# Substitutions in a minibinder against magnesium-dependent phosphatase-1

A tryptophan in a loop, surrounded by tyrosines, histidines and acidic side chains, marked this site on magnesium-dependent phosphatase-1 from Agaricomycetidae. Every structure and change in binding described here came from computation, and none was checked by experiment.

Target sequence: MSSRLPKLIAFDLDYTLWDFWIDTHITPPLTASPTSGALTDAYDTPIEFYPDVPAILHRLRDAGVVVAACSRTHAPTVAREALSLIQIPSKPGSDPATVKSAISYFGQLEIYPGSKSTHFKALHTATSLPYSEMLFFDDESRNREVESLGVTFSLVHSGLDQRTFERGLTEWRRRHLHEVVEDAEG

Starting binder, 69 residues: MSKVEKMREELEKYLDILKEEGKKNYKTLNLYNFIKKRFEKAKKDKEKREKVYKNLLEIIEKFFKKMAE

This is the structural model for those sequences.
């Protein structure tokens, strides 16, 4: 029960995985330090994930969960570039040479203006996964609209962290258990 | 008063506005925190601060345009 994961987990980018709006707070070019790997924009603005995000991405990759980005940004090219340049540290105790760019953790990218319902319809078409196997983390309550498709929405209050992630998993599991109970009644 | 100091004063006025509006709007609060953090760091860097102040003012202008849409 508690170990089952949705087949797809999608994340908004802005104020869900990182603490800015990529289209208004960040100004290209993006530059990685040759010595530290630290990523910054033209004005030395740091570009990095919230602290718990790398561990969550490692967990999802290890579990074979399809990871998706869903973003309404008006700067899709800059967002993809940031994902390609952010480095995910190796898991503790693993080979340091396995550091990979963040973008390699995302099996699906829906990064363009429009509704989140449009993004999820595209994910459904691209993966053939049912909406009920999709869990979505986003900082804006208006994006709960995806629930009309059958996607589970989990609100992110202060950036993604382990507690917020586990709460989303608990809610997704609760909805499926509830649905099973209702079917058995019939 | 220098151009840099005029921009600093303008940013301080915007920060007051964003702080007050941020009490009722999550996105405005996020912008306030972002601008405040960057502004305080820039004040300590005489070589870069004019460039950063100009950038922060542009971000605020784009934000208000985006919110009006």
């Amino acid at each position: 029960m508690s170990s089952r994961l949705p087949k797809l987990i999608a994340f908004d980018l802005d104020y869900t995985l990182w603490d800015f709006w990529i289209d208004t707070h960040i100004t290209p070019p993006l530059t990685a330090s040759p010595t530290s790997g630290a990523l910054t924009d033209a004005y030395d603005t740091p570009i990095e994930f919230y602290p718990d995000v790398p561990a969550i991405l490692h967990r999802l990759r290890d579990a074979g969960v399809v990871v998706a980005a869903c973003s309404r940004t008006h700067a899709p090219t800059v967002a993809r570039e940031a994902l390609s340049l952010i480095q995910i540290p190796s898991k503790p105790g693993s080979d340091p040479a396995t550091v990979k760019s963040a973008i390699s953790y995302f099996g699906q990218l829906e990064i363009y203006p429009g509704s989140k319902s449009t993004h999820f319809k595209a994910l459904h078409t691209a993966t053939s996964l049912p909406y009920s196997e999709m869990l979505f983390f986003d900082d804006e309550s208006r994006n709960r609209e995806v629930e009309s498709l059958g996607v589970t929405f989990s609100l992110v209050h202060s950036g993604l962290d382990q507690r917020t992630f586990e709460r989303g998993l608990t809610e997704w599991r609760r909805r499926h258990l509830h649905e099973v109970v209702e079917d058995a009644e019939g | 008063m220098s151009k840099v100091e005029k921009m600093r004063e303008e940013l301080e006025k915007y920060l007051d506005i964003l702080k007050e509006e941020g009490k009722k709007n999550y996105k405005t609060l996020n912008l306030y925190n972002f601008i405040k953090k960057r502004f305080e760091k820039a004040k300590k860097d005489k070589e870069k601060r004019e460039k950063v102040y100009k950038n922060l003012l542009e971000i605020i202008e784009k934000f208000f345009k985006k919110m009006a849409e």

The binder faced the target with its second and third helices. A script chose the substitutions, and each trial was made on the best design so far and compared with it.

Trial 1. Ile59 to His changed a residue in the binder's third helix that rested against target His25. Following this substitution, predicted binding was reduced, and it was dropped. The variant could not be placed reliably on the target, so a poor fit for the polar ring was only a guess.

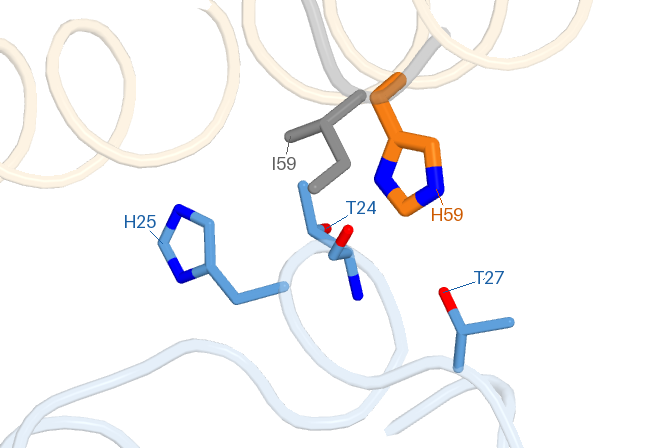
Ile59 to His near target Thr24, His25 and Thr27, with the old side chain gray, the new one orange and target residues blue. The close-ups each come from a single predicted structure, whose polar contacts are dashed; the text follows the consensus of the predictions, so the two can differ.

Trial 2. Ser2 to Lys and Asn25 to Asp, both in loops, came with Glu61 to Ala in the third helix. None of the old residues had steady contact with the target. For this variant, expected binding was on par with the best design so far, which stayed unchanged. The new residues also lacked steady contacts, probably explaining why the altered charges mattered little.

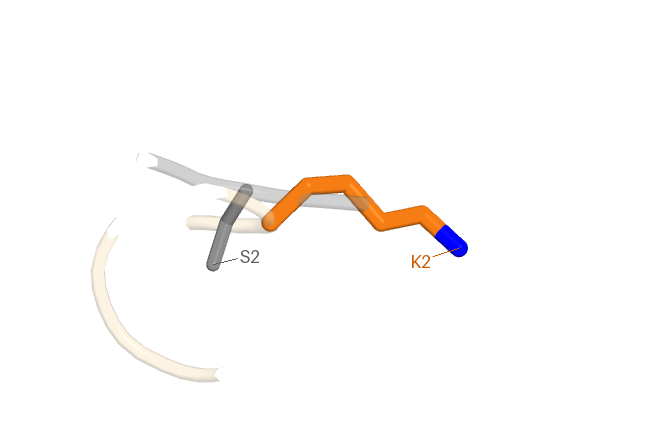
Ser2 to Lys, with no target residue close enough to be drawn.

Trial 3. Lys27 to Asn replaced a second-helix lysine that lay against target Trp21 and formed a salt bridge with Glu140, close to the target's positive Arg142. Modelled in complex with the target, the variant was seemingly a stronger binder, and it was carried forward. Asn27 kept only the Trp21 contact, and binder Arg38 lost its hydrogen bond to target Thr45. Relief of the repulsion from Arg142 may have outweighed these losses.

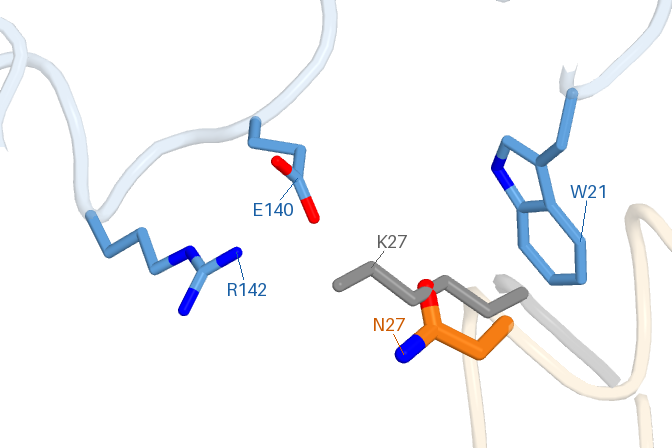
Lys27 to Asn beside target Trp21, Glu140 and Arg142.

Trial 4. Asn27 to Lys, Leu31 to Phe and Arg38 to Lys all fell in the second helix. Asn27 had touched target Trp21, Leu31 had grazed target His25, and Arg38 had hydrogen-bonded to the backbone of target Tyr43 while leaning on Thr45. In the prediction, the combination appeared to compromise binding severely, and it was discarded. No dependable pose emerged, and no single substitution could be blamed.

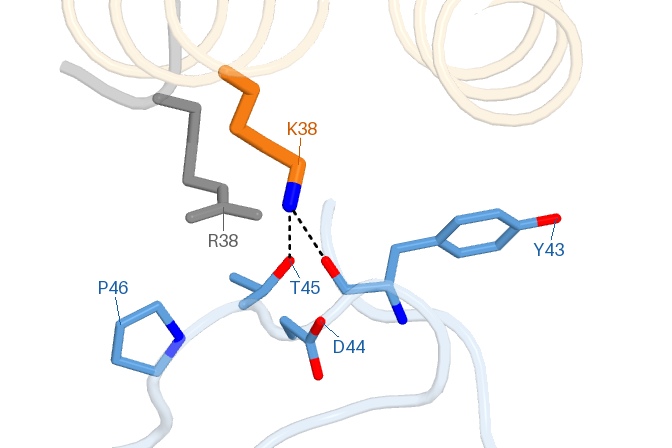
Arg38 to Lys beside target Tyr43, Asp44, Thr45 and Pro46.

Trial 5. Phe34 to His was paired with Arg38 to Lys. Phe34, in the second helix, had nestled among target Phe20, His25 and Thr45, while Arg38 met target Tyr43 and Thr45. Under these substitutions, the modelled interface became weaker, and neither was kept. His34 touched only His25, and Lys38 hydrogen-bonded to Thr45 but lost Tyr43. The smaller, more polar ring may have filled its space less well.

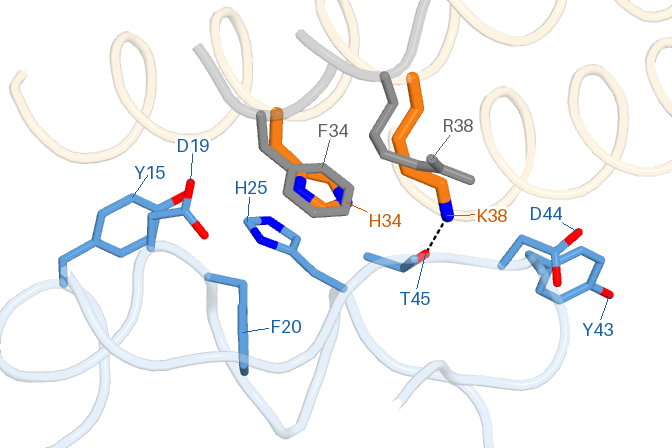
Phe34 to His and Arg38 to Lys among target residues including Phe20, His25, Tyr43 and Thr45.

Trial 6. Arg38 to Lys was tried alone, replacing the arginine that met target Thr45 and the Tyr43 backbone. Set against the best design so far, the variant had inferior predicted binding, so arginine stayed. Lys38 preserved those contacts and even added a hydrogen bond to Thr45, so the contacts did not explain the result. Positive charge alone was apparently not enough here.

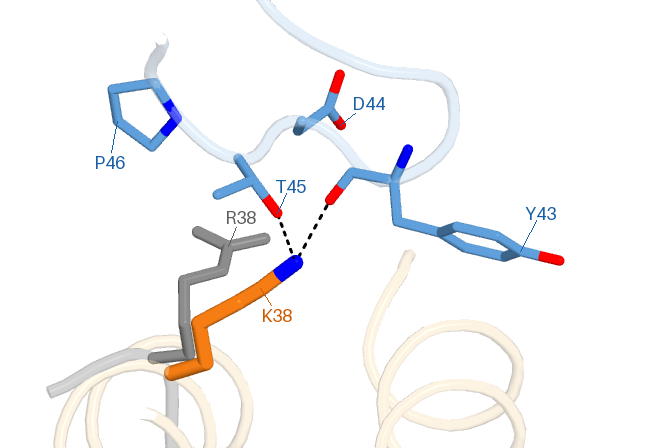
Arg38 to Lys with target Tyr43, Asp44, Thr45 and Pro46.

Trial 7. Lys51 to Val and Asn55 to Asp altered third-helix residues that both touched target Tyr43, the lysine only lightly. Following these substitutions, computed binding was greatly reduced, and both were dropped. There was no trustworthy pose to inspect. Both made the binder more negative, which might have been unfavorable near the target's Asp41 and Asp44.

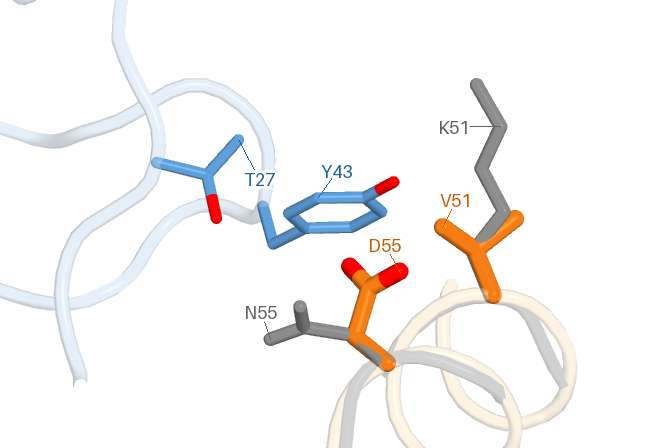
Lys51 to Val and Asn55 to Asp, laid onto the earlier design's pose, near target Thr27 and Tyr43.

Trial 8. Lys48 to Asn changed a third-helix residue that formed a salt bridge with target Asp44. For this variant, binding was expected to be weaker than that of the best design so far, and lysine was retained. Asn48 made no lasting contact with the target. The shorter, neutral side chain could not pair with the carboxylate's charge, which was the likely cost.

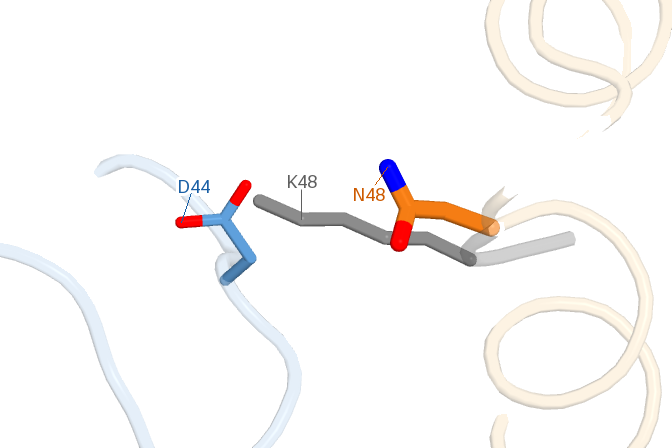
Lys48 to Asn beside target Asp44.

Trial 9. Leu31 to Asn, Lys37 to Arg and Ile59 to Thr came together. Leu31 had brushed target His25, Ile59 had rested on it, and Lys37, in the second helix, had formed a salt bridge with target Asp19. The modelled variant seemed a stronger binder, and all three were carried forward. Asn31 hydrogen-bonded to His25 and lay against target Trp21. Arg37 kept the salt bridge and added a hydrogen bond to the Asp19 backbone, while Thr59 only skimmed target Thr24 and His25. The new polar contacts plausibly helped, though no substitution was isolated.

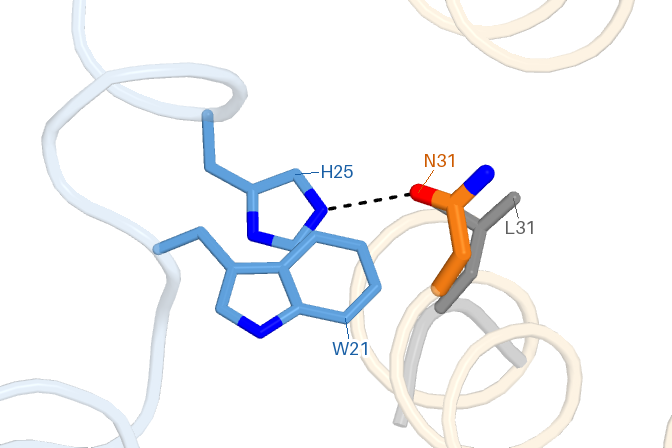
Leu31 to Asn beside target Trp21 and His25.

Trial 10. Tyr26 to Phe, Phe34 to Val and Lys51 to Ile were combined. Tyr26, in the second helix, had hydrogen-bonded to target Asp139, and Phe34 had sat against target Phe20, His25 and Thr45. Lys51 had touched target Tyr43 and bonded to the Ala42 backbone. By the calculation, the set appeared to compromise binding badly, and it was rejected. The variant's placement was uncertain, but losing a hydroxyl, an aromatic ring or an amine could each have contributed.

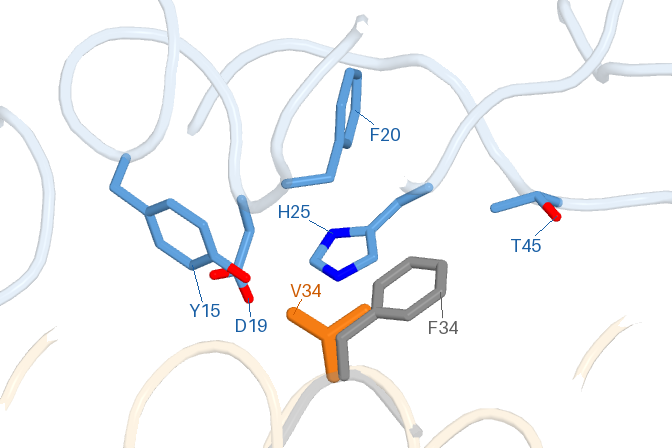
Phe34 to Val, laid onto the earlier design's pose, with target Tyr15, Asp19, Phe20, His25 and Thr45.

Trial 11. Asn27 to Leu, Asn30 to Tyr and Asn55 to Met replaced small amides with larger, more hydrophobic groups. Asn27 had touched target Trp21, and Asn55 target Tyr43. Asn30, in the second helix, had met target Tyr15 and Trp21, bonding to Tyr15 through its own backbone. Under these substitutions, the predicted interface became much weaker, and none was kept. The new residues held the same partners, but binder Tyr26 lost its hydrogen bond to target Asp139. That alone hardly explained so large a drop.

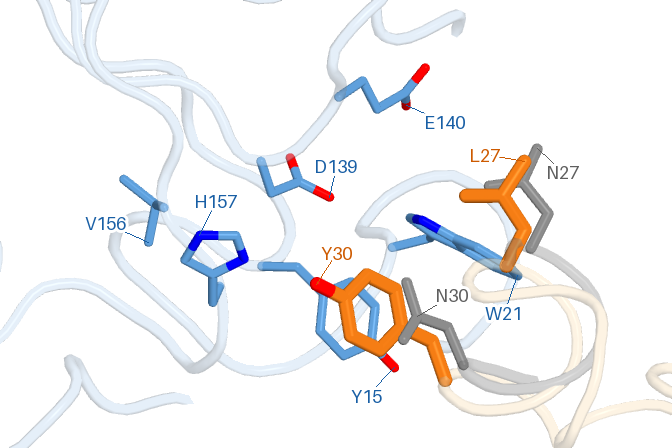
Asn30 to Tyr and Asn27 to Leu among target residues including Tyr15, Trp21, Asp139 and Glu140.

Trial 12. Asn27 to Lys and Thr59 to Ile restored two starting residues. Asn27 had rested on target Trp21, and Thr59 had grazed target Thr24 and His25. Set against the best design so far, the variant showed superior predicted binding and took its place. Lys27 now lay against target Tyr15 and formed salt bridges with target Asp139 and Glu140, while Ile59 leaned on Thr24. Binder Tyr26 left Asp139 for Tyr15 and hydrogen-bonded to target Asp19 and Tyr50, although Asn30 lost its backbone bond. Unlike the lysine removed in trial 3, this one reached the acids without nearing target Arg142, which may explain why it now suited the site.

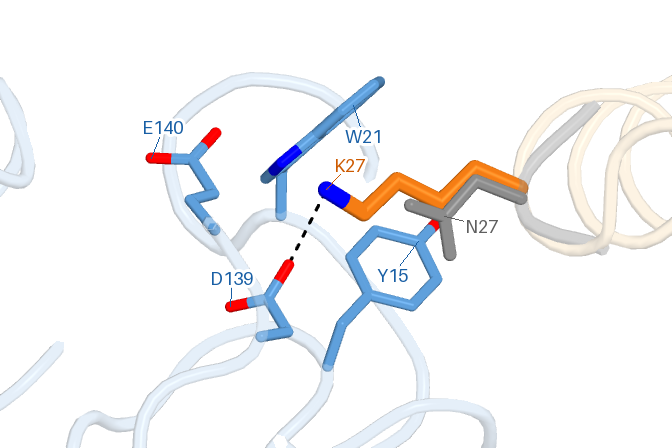
Asn27 to Lys near target Tyr15, Trp21, Asp139 and Glu140, with the old binder laid onto the new pose.

Trial 13. Asn30 to His came with Glu69 to Gln at the binder's C terminus. Asn30 had hydrogen-bonded to target Tyr15 and Asp19, and Glu69 had just reached target Arg142. Following these substitutions, predicted binding was reduced, and both were dropped. The binder shifted, and Gln69 had no steady partner. His30 touched Tyr15 and target Trp21, with a backbone bond to Tyr15 but no bond to Asp19. Binder Tyr26 lost target Tyr15, Asp19 and Tyr50, and Lys27 approached Arg142, suggesting a disturbed polar network.

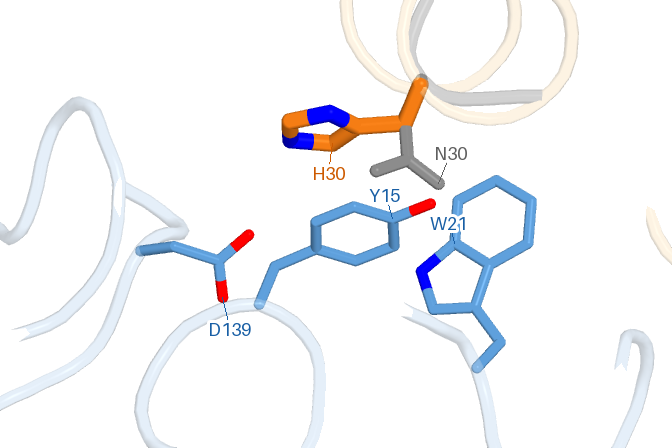
Asn30 to His near target Tyr15, Trp21 and Asp139, with the old binder laid onto the new pose.

Trial 14. Asn30 to His alone removed the same amide that bonded to target Tyr15 and Asp19. For this variant, expected binding was far weaker than that of the best design so far, and asparagine stayed. His30 made the same contacts as in trial 13, Tyr26 lost the same partners, and Lys27 again neared target Arg142. New packing of Asn31 on target Trp21 and Phe34 on target Phe20 apparently did not compensate. The bulkier ring probably could not reproduce the amide's hydrogen-bond geometry.

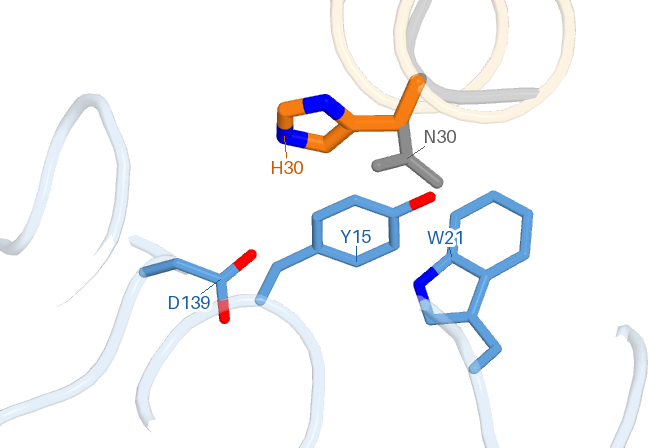
Asn30 to His beside target Tyr15, Trp21 and Asp139, with the old binder overlaid on the new pose.

Trial 15. Asn31 to Phe, Arg38 to Lys and Lys51 to Asp were made together. Asn31 had hydrogen-bonded to target Tyr15 and His25, and Arg38 to target Thr45. Arg38 also lay on target Tyr43, which Lys51 brushed. The set appeared to compromise computed binding sharply and was discarded. Phe31 merely rested on His25, Lys38 bonded to Thr45 and the Tyr43 backbone, and Asp51 still grazed Tyr43. Binder Tyr26 lost target Tyr15, Asp19 and Tyr50. The missing hydrogen bonds probably mattered, though Lys38 had already been unfavorable alone.

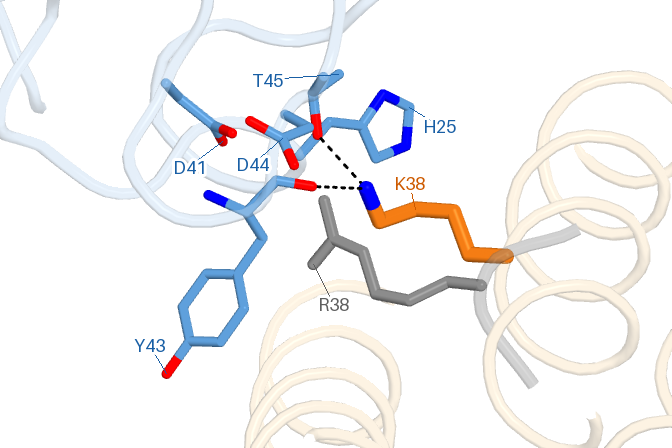
Arg38 to Lys with target His25, Asp41, Tyr43, Asp44 and Thr45.

Trial 16. Tyr26 to Arg replaced a side chain that lay against target Tyr15 and Ser158 and hydrogen-bonded to target Asp19 and Tyr50. Under this substitution, the modelled interface became weaker, and tyrosine was retained. Arg26 bonded only to the backbone of target His157. Binder Lys27 lost target Tyr15 and Asp139 and neared Arg142, while Asn30 lost a hydrogen bond to Tyr15. The tyrosine seemed to help position its neighbors as well as making its own contacts.

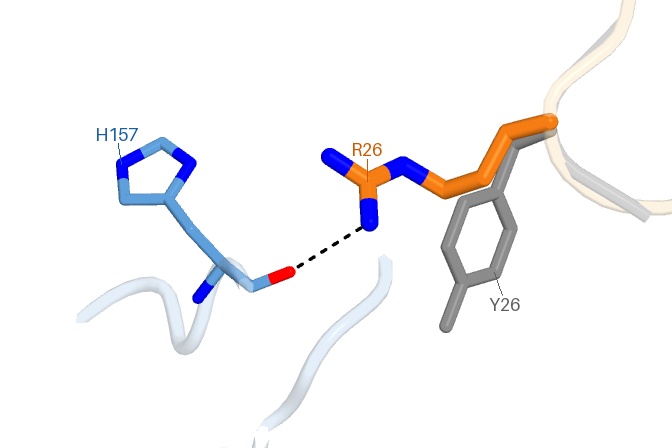
Tyr26 to Arg near target His157, with the old binder laid onto the new pose.

Trial 17. Tyr26 to Arg and Asn30 to His replaced residues that both touched target Tyr15 and hydrogen-bonded to target Asp19. Compared with the best design so far, the variant had inferior predicted binding and was not kept. The binder shifted, with Arg26 bonding to the target's His157 backbone and His30 meeting target Tyr15 and Trp21. Binder Lys27 lost its salt bridges and neared target Arg142, a likely penalty. The contacts did not explain why the drop was smaller than with His30 alone.

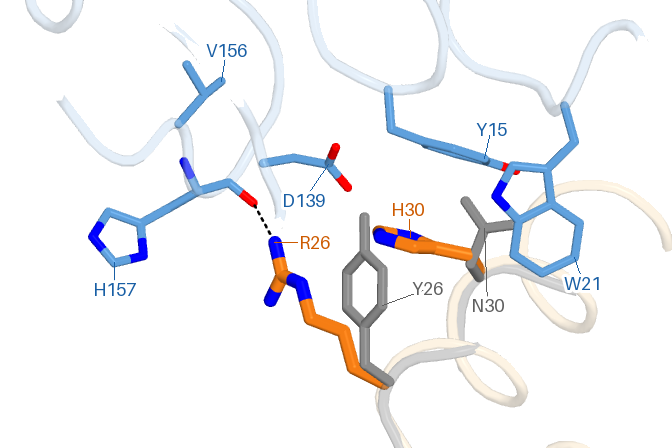
Tyr26 to Arg and Asn30 to His near target Tyr15, Trp21, Asp139 and His157, with the old binder laid onto the new pose.

The best design overall came from trial 12. It had a confidently modelled interface and was predicted to bind far better than the start.

Final sequence: MSKVEKMREELEKYLDILKEEGKKNYKTLNNYNFIKRRFEKAKKDKEKREKVYKNLLEIIEKFFKKMAE

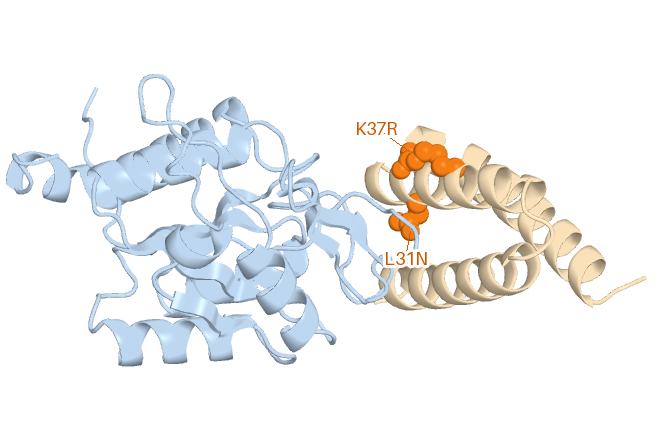
The whole final complex, with the target pale blue, the binder pale orange and side chains that differ from the start as orange spheres.

Only Leu31 to Asn and Lys37 to Arg separated it from the starting binder. They were never tried apart, so neither could take sole credit, although only Asn31 featured among the final interface contacts.

The predictions favored a polar network between the binder's second helix and target Tyr15 and Asp19. It drew on a ring with a hydroxyl at position 26, reaching Asp19 and target Tyr50, and on small amides at 30 and 31, bonding to Tyr15, Asp19 and target His25. Lysine suited position 27 when it could pair with target Asp139 and Glu140 while staying clear of Arg142.

Further along, they favored phenylalanine at 34 against target His25 and Thr45, arginine at 38 beside target Tyr43, and a positive partner for target Asp44, supplied first by Lys48 and finally by Lys41. In the third helix, Val52 and Asn55 covered target Tyr43, Ile59 and Lys62 met target Thr24, and Phe63 and Lys66 covered target Trp21, with Lys66 also pairing with target Asp23. Of those six positions, only 55 and 59 were varied.

The predictions disfavored histidine at 30 or 59, arginine at 26, lysine at 38 and asparagine at 48. With less certainty, because the substitutions came in groups, they also disfavored phenylalanine at 31, smaller side chains at 34 and acidic residues facing the target's Tyr43 loop.